Side-chain swaps in a minibinder against an HNH endonuclease

The target, an HNH endonuclease from Flavobacteriales: MSDSWKEYEAEGLIEKRSFLVSKDGLVKKLYTGQDKYKILEGAINNGYRAIWVTKADGKRTAKYVHKMVAETFLPNKDNKEYVVHLDHNKLNNAMDNLKWATLDEWKEHNKDLFRMMKGRSRLDSIPNSKLTEAQVIRLKKKLIDPNRKTKISTLAKQFNISQGQVYRILRGENWAHIEVKKD

The starting binder, 64 residues long: MDGYTVEELFDMAMNYQEQMEVLEDMLEDGDLYSEEEKKGMRKMIAILLAKQQEILNALEDEFQ

Predicted complex (target, then binder):
């Protein structure tokens, strides 16, 4: 596996060419005055594995490991701008799990995750509703507040449901099992 | 939303999702936490959900 590590060219960094990236999504660095590379785990930034680096101007920035792997190991003849994780695990940065993508391909790849996030709201609700249990708790607390000044139409917009659905919740026709206390 | 790409907005929504899932898991182990702590967790979930829904609504046309 001696050819699984390649030098990563990090433009704008103080220590150019001090990083090696592997096909398996590992990063290691040779520090000034050291004779061996050290594996960098980095940090999690918005769910992605990232290495924090110092730019030539002294400011710190994040370099995302998945982009480093793709730039180093994956051909990009069409100059695509996005990198997708094929298994949707943002921490699995092996080259075999990464693919360059156009915006449209990126959107198609993430369409099921987008639907899952919207459907998580539906899966958390007992009736066939866009609301989760947590959203219902928040909405019910607002509805029972005697000092509420927010209109029903505004609440409907805030919770991304129809005014009819808000009224059904208020009348106890939906989500009646969710109890909220007056504070 | 100004200044964020579609990818950045989607990642923010995913991050909110992950944060809510952690808090929900903690609430399922509710015997470990005081009622005041659990009240705080539910409040945070509500805030995160509102932020996430705003992003998902902004992204809706991108994912038709």
């Amino acid at each position: 596996m001696s050819d699984s590590w390649k030098e990563y060219e990090a433009e704008g960094l103080i220590e150019k060419r001090s990083f090696l990236v592997s096909k398996d999504g590992l990063v290691k660095k040779l520090y000034t005055g050291q004779d061996k590379y050290k594996i960098l785990e980095g940090a999690i930034n918005n769910g992605y594995r990232a290495i924090w680096v110092t730019k030539a101007d002294g400011k710190r920035t994040a370099k995302y490991v998945h982009k480093m792997v793709a730039e180093t190991f994956l051909p990009n003849k069409d100059n695509k701008e996005y990198v997708v994780h094929l298994d949707h695990n943002k921490l699995n940065n092996a080259m075999d799990n990464l693919k360059w993508a156009t915006l449209d391909e990126w959107k198609e790849h993430n369409k099921d995750l987008f639907r899952m996030m919207k459907g998580r709201s539906r899966l958390d609700s007992i009736p066939n509703s866009k609301l989760t249990e947590a959203q219902v708790i928040r909405l019910k607390k607002k509805l029972i507040d005697p000092n509420r000044k927010t209109k029903i139409s505004t609440l409907a917009k805030q919770f991304n449901i129809s005014q009819g659905q808000v009224y059904r919740i208020l009348r106890g026709e939906n989500w009646a099992h969710i109890e909220v206390k007056k504070d | 939303m100004d200044g964020y790409t579609v990818e950045e907005l989607f990642d923010m929504a995913m991050n909110y999702q992950e944060q809510m899932e952690v808090l929900e898991d903690m609430l399922e182990d509710g015997d470990l936490y005081s009622e005041e702590e659990k009240k705080g967790m539910r409040k945070m979930i509500a805030i995160l959900l509102a932020k996430q829904q705003e992003i998902l609504n902004a992204l809706e046309d991108e994912f038709q």

The site centres on a helical stretch of the target, where W106, L113, F114 and M117 offer a hydrophobic surface edged by K107, K111 and K118. Strand residues Y48 and Y82 and loop residues K90, R120 and S121 extend it. The binder covers this surface with two helices, placing F10 from the first and L56 and F63 from the second against the hydrophobic patch.

All structures and effects on binding here are computed predictions, not measurements. Each round makes swaps in the baseline, the best design so far.

1. Will M20L, E24S and E28N let the binder engage the target more strongly? Yes, the prediction is for stronger binding, and all three enter the baseline. On the first helix, E24 gives up a salt bridge with target R120, while the smaller serine rests against I126 and hydrogen-bonds to the backbone of P127. L20 grazes target I126, and N28 brushes P127 and S129, where E28 has no steady partner. The binder shifts, perhaps because shorter, uncharged side chains fit this loop better, though no swap can be credited alone.

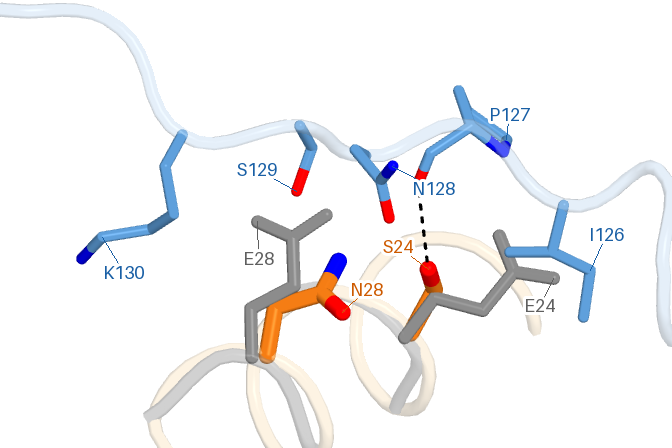
E24S and E28N near target I126, P127 and S129, with old side chains gray, new ones orange and target residues blue. Throughout, dashed lines are the polar contacts of just the one model drawn; the description keeps to bonds found in a majority of the models.

2. Should Q17Y and L49Y go forward in affinity maturation? Yes; they are predicted to boost binding, and both are kept. Y17 lies against target M116 and M117, as the glutamine does, while Y49 on the second helix stays in light contact with the loop around R120 and R122. Aromatic rings pair well with methionine, which may help at position 17, but the contacts change too little to settle the cause.

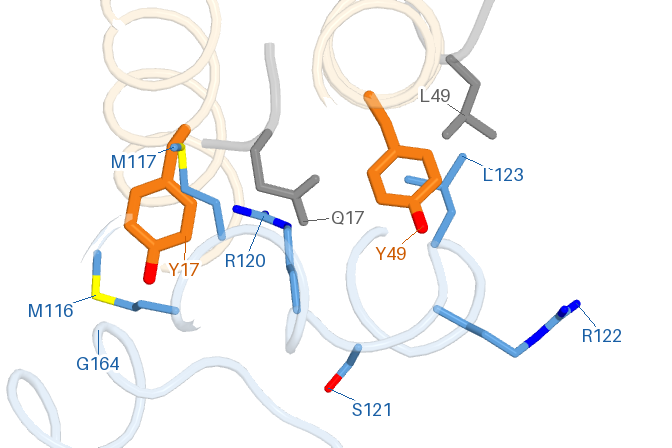
Q17Y and L49Y with target M116, M117, R120, S121 and R122.

3. How do E8S and E60D affect the thermodynamic favourability of binding? It is predicted to go down, so the baseline stands. Position 8 has no steady target contact in either form. On the second helix, D60 forms a salt bridge with target K118, where E60 only skims F114 and K118. The binder also shifts, but the contacts do not explain the loss: a new salt bridge need not mean a better design.

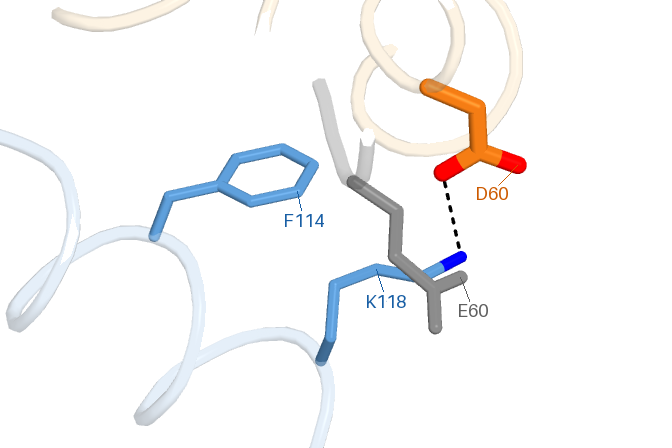
E60D beside target F114 and K118.

4. Would the variant with L59A and E60Y bind more weakly than the baseline, or more strongly? Much more weakly, by prediction, and it is dropped. In the baseline, L59 leans on target F114, with E60 at the fringe of F114 and K118. The variant cannot be placed reliably on the target. Alanine may strip hydrophobic cover from F114, or tyrosine may be a poor substitute for an acid near K118.

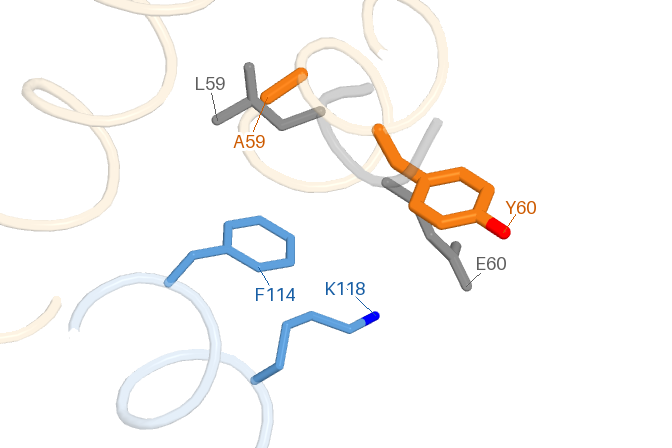
L59A and E60Y with target F114 and K118.

5. Will E7K and L20I give the binder a firmer hold? No, predicted binding is about the same, and neither is adopted. K7 keeps the glutamate's contacts with target Y82 and W106 and adds packing and a hydrogen bond to Y48. I20 settles against target R120 and S125, where leucine only grazes R120. Binder V6 loses target W106, so gains and losses may cancel. Position 7 apparently does not require a negative charge.

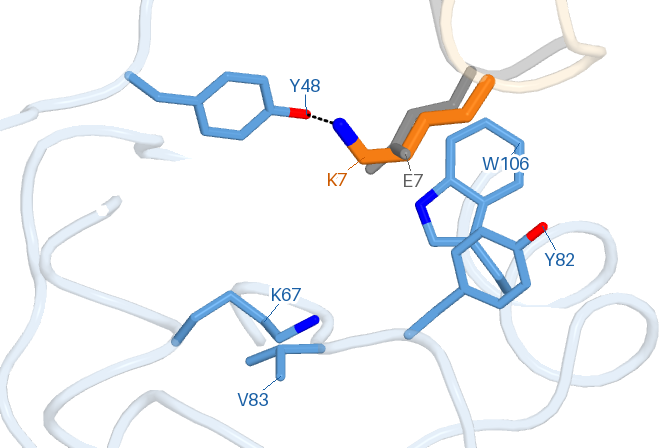
E7K among target Y48, Y82 and W106.

6. Do D11E, L27F and F63W belong in the maturing binder? No; they are predicted to undermine binding severely. E11 retains the salt bridge with target K90 but lacks the aspartate's hydrogen bond to Y48. W63 gains a backbone hydrogen bond with target K107 but loses K111, and neighbouring binder E62 loses its salt bridge to K107. Position 27 has no steady partner either way. The larger side chains at 11 and 63 may disturb closely fitted sites, despite their similar chemistry.

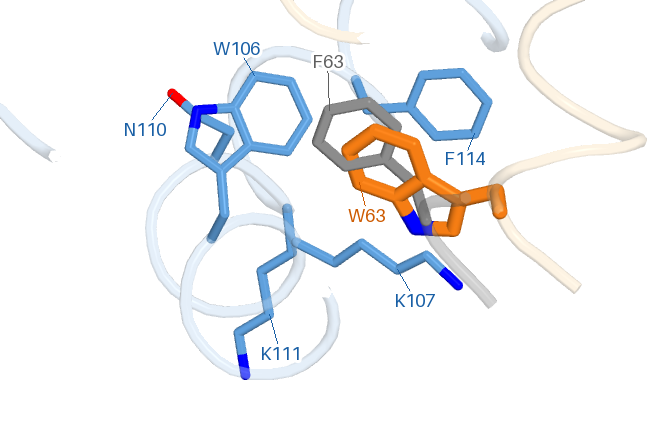
F63W with target W106, K107, N110, K111 and F114.

7. What happens to the favourability of binding with L59F and E60Q? It falls sharply in the prediction, and the baseline stays. The leucine against target F114 becomes a bulky ring, and the acid near K118 becomes neutral. No dependable bound arrangement emerges, so new contacts are unknown. Together with round 4, this suggests that 59 prefers leucine's size or 60 prefers an acid, but both rounds alter both positions.

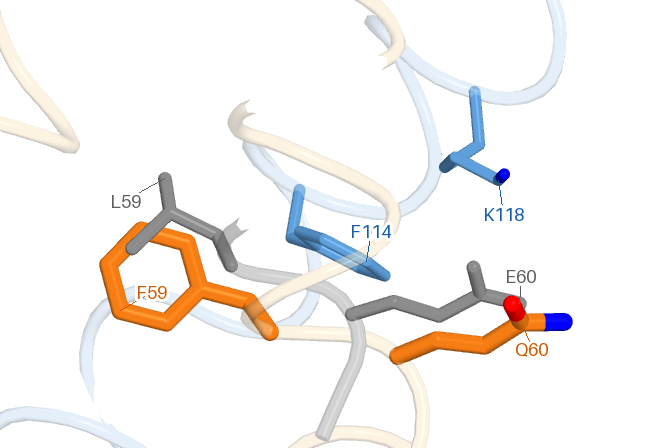
L59F and E60Q beside target F114 and K118.

8. Would A13L with E21M bind more weakly or more strongly than the baseline? Far more weakly, the prediction says, so both are discarded. On the first helix, A13 sits against target M117, while E21 makes a salt bridge with R120 and a hydrogen bond to S162. The variant's placement is uncertain. Leucine could crowd a space suited to alanine, and methionine cannot replace the glutamate's charge pairing.

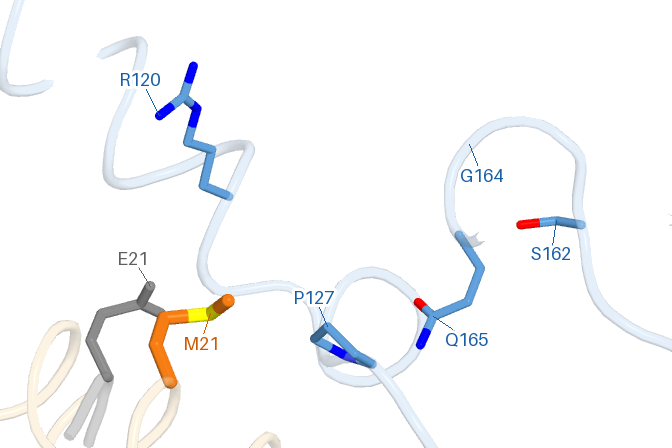
E21M near target R120, S162 and Q165.

9. Will D25V and E62K let the binder engage more strongly? No, modelled binding is much weaker, and the baseline is unchanged. V25 loses the aspartate's salt bridge to target R168 and finds no steady partner. K62 loses the bridge to target K107 and merely brushes L103. The binder shifts, and its L56 comes away from target F114 and M117. Removing two acids that face basic residues is a plausible cause, with possible repulsion between the lysines.

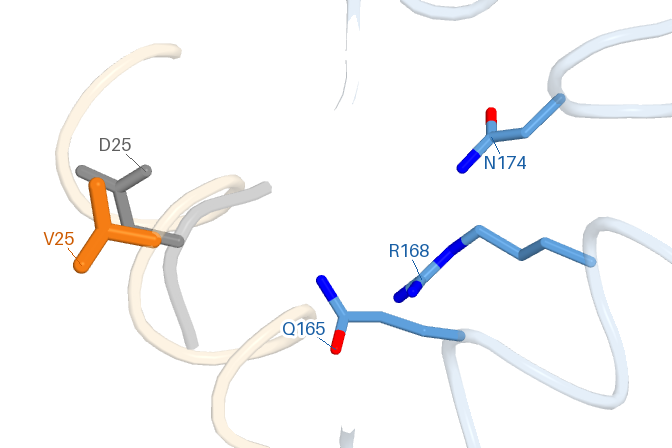
D25V with target Q165, R168 and N174.

10. Should E7D and L20Y be carried forward? No; they are expected to weaken binding greatly. D7 still meets target Y82 and W106, but Y20 loses even the leucine's light touch on R120. The binder moves, and its A13 parts from target M117. Tyrosine may be too bulky at 20, although the shorter acid at 7 could also contribute.

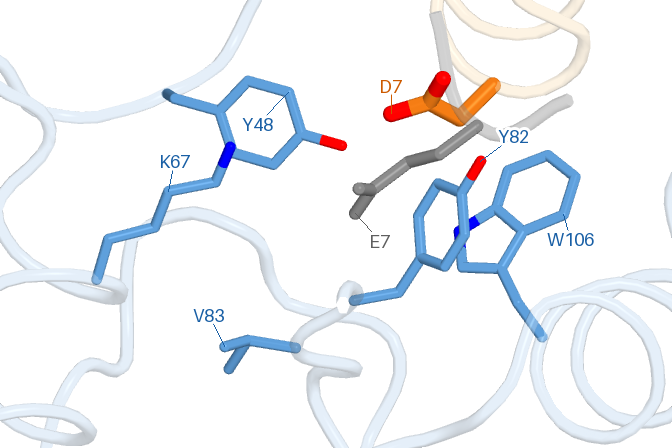
E7D near target Y48, Y82 and W106.

11. How is the favourability of binding affected by S24E, N28E and Y49L, which restore three starting residues? The computed favourability goes down, so the baseline holds. E24 regains its salt bridge with target R120, but binder E21 loses its own as the binder shifts. E28 makes only glancing contacts, like the asparagine, and L49 loses the tyrosine's light hold on the target loop. The acids at 21 and 24 may compete for one arginine.

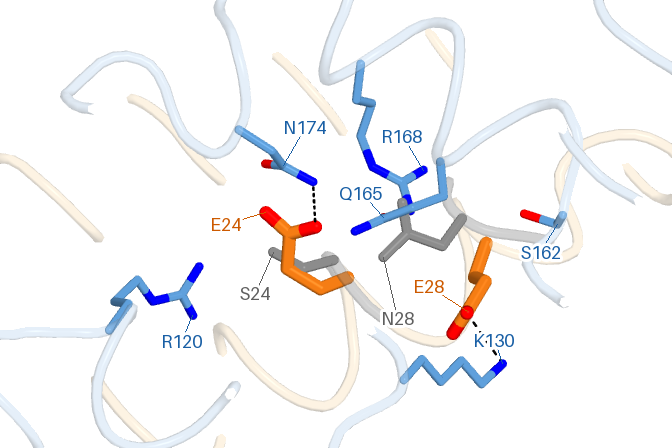
S24E and N28E with target R120, K130, Q165 and R168.

12. Would a variant carrying F10W, D11N and A13L bind more weakly or more strongly? Much more weakly, by prediction, and it is set aside. Baseline F10 nestles among target W106, N110, L113, F114 and M117, with D11 pairing with K90 and A13 touching M117. The variant has no trustworthy docked position. Crowding at 10 or 13 and the lost charge at 11 are all candidates. A13L also appears in round 8, but never alone.

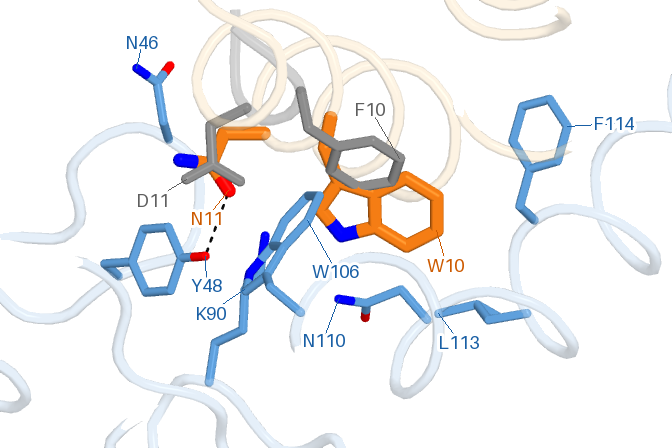
F10W and D11N among target Y48, K90, W106 and F114.

13. Will F10Y and L56Q strengthen the binder's grip? No, predicted binding is far weaker, and neither is kept. F10 and L56 reach target F114 and M117 from different helices, and how the variant would sit is unresolved. Both swaps bring polar groups to a hydrophobic patch, where they would probably shed water without finding hydrogen-bond partners.

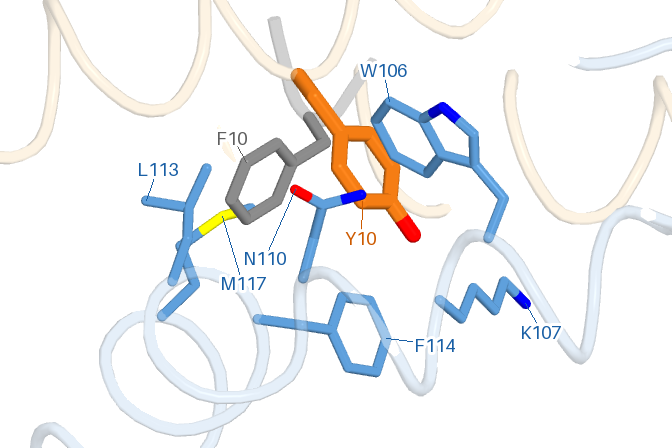
F10Y with target W106, N110, L113, F114 and M117.

14. Should E7P and Q52M go forward in affinity maturation? Yes; they are predicted to improve binding, and both join the baseline. P7 keeps target Y82 and W106 and adds L103, while M52, like the glutamine, only grazes M117. Elsewhere, binder M14 gains target L113, though some packing is lost, including binder L59 against F114. Proline is often tolerated near the start of a helix, and its nonpolar ring may suit these aromatic neighbours, but its effect is not separated from that of M52.

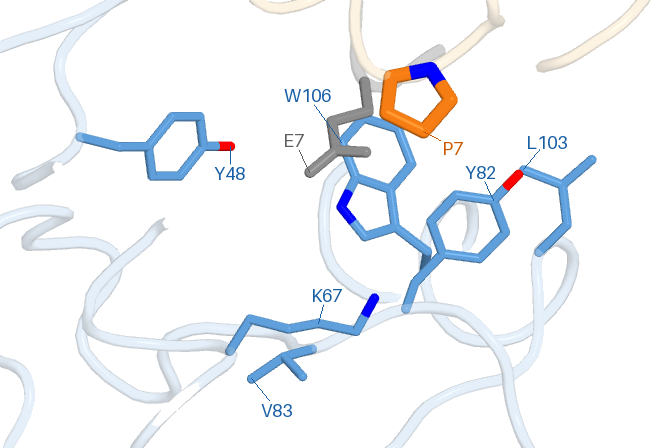
E7P beside target Y82, L103 and W106.

15. How do E21D and A46D affect the favourability of binding? It is essentially unaffected in the prediction, so the baseline remains. D21 preserves the salt bridge with target R120. On the second helix, D46 turns the alanine's faint contact with target R122 into another bridge. Such pairs may gain little when water competes for the charges.

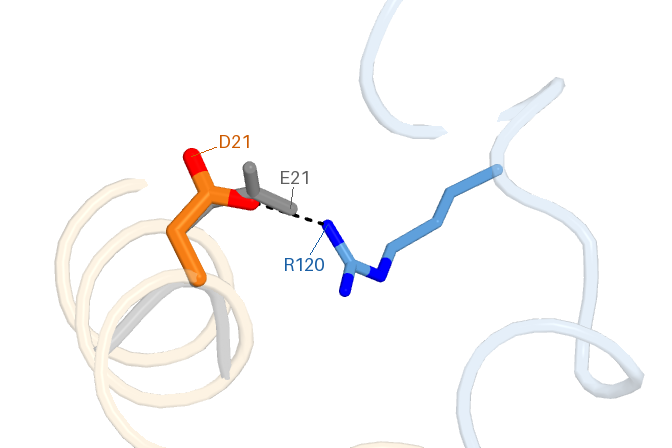
E21D beside target R120.

The best design comes from round 14 and carries E7P, Q17Y, M20L, E24S, E28N, L49Y and Q52M. Its interface is confidently modelled, and its predicted binding is far better than that of the start.

Its sequence: MDGYTVPELFDMAMNYYEQLEVLSDMLNDGDLYSEEEKKGMRKMIAILYAKMQEILNALEDEFQ

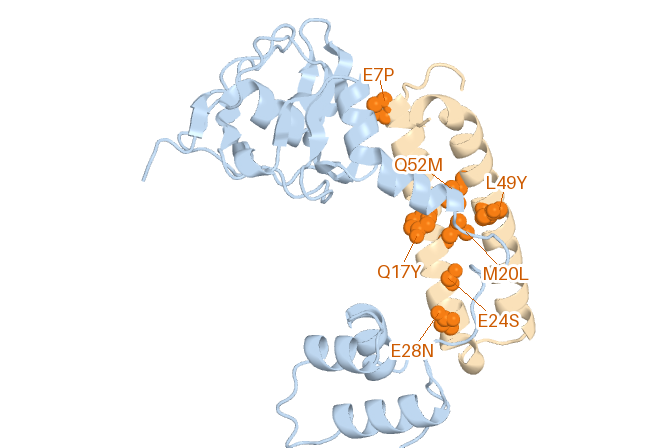
The whole final complex, with the target pale blue, the binder pale orange and side chains that differ from the start as orange spheres.

For this target, the predictions favour a closely fitted hydrophobic centre: binder F10, L56 and F63 around target F114, with a small A13 and an aromatic Y17 against M117. Around it they favour acids facing basic target residues, pairing D11 with K90, E or D at 21 with R120, E60 with K118 and E62 with K107. The improved designs also place proline at 7 against target aromatics, and small neutral polar residues at 24 and 28 and tyrosine at 49 along the target loop from R120 to K130.

Because swaps come in groups, individual preferences remain inferences. The predictions argue against enlarging binder positions 10, 11, 13 or 63, putting tyrosine at 20, making the centre polar, replacing L59 and E60 together, or removing the acids at 25 and 62. An added salt bridge is no assurance of better predicted binding.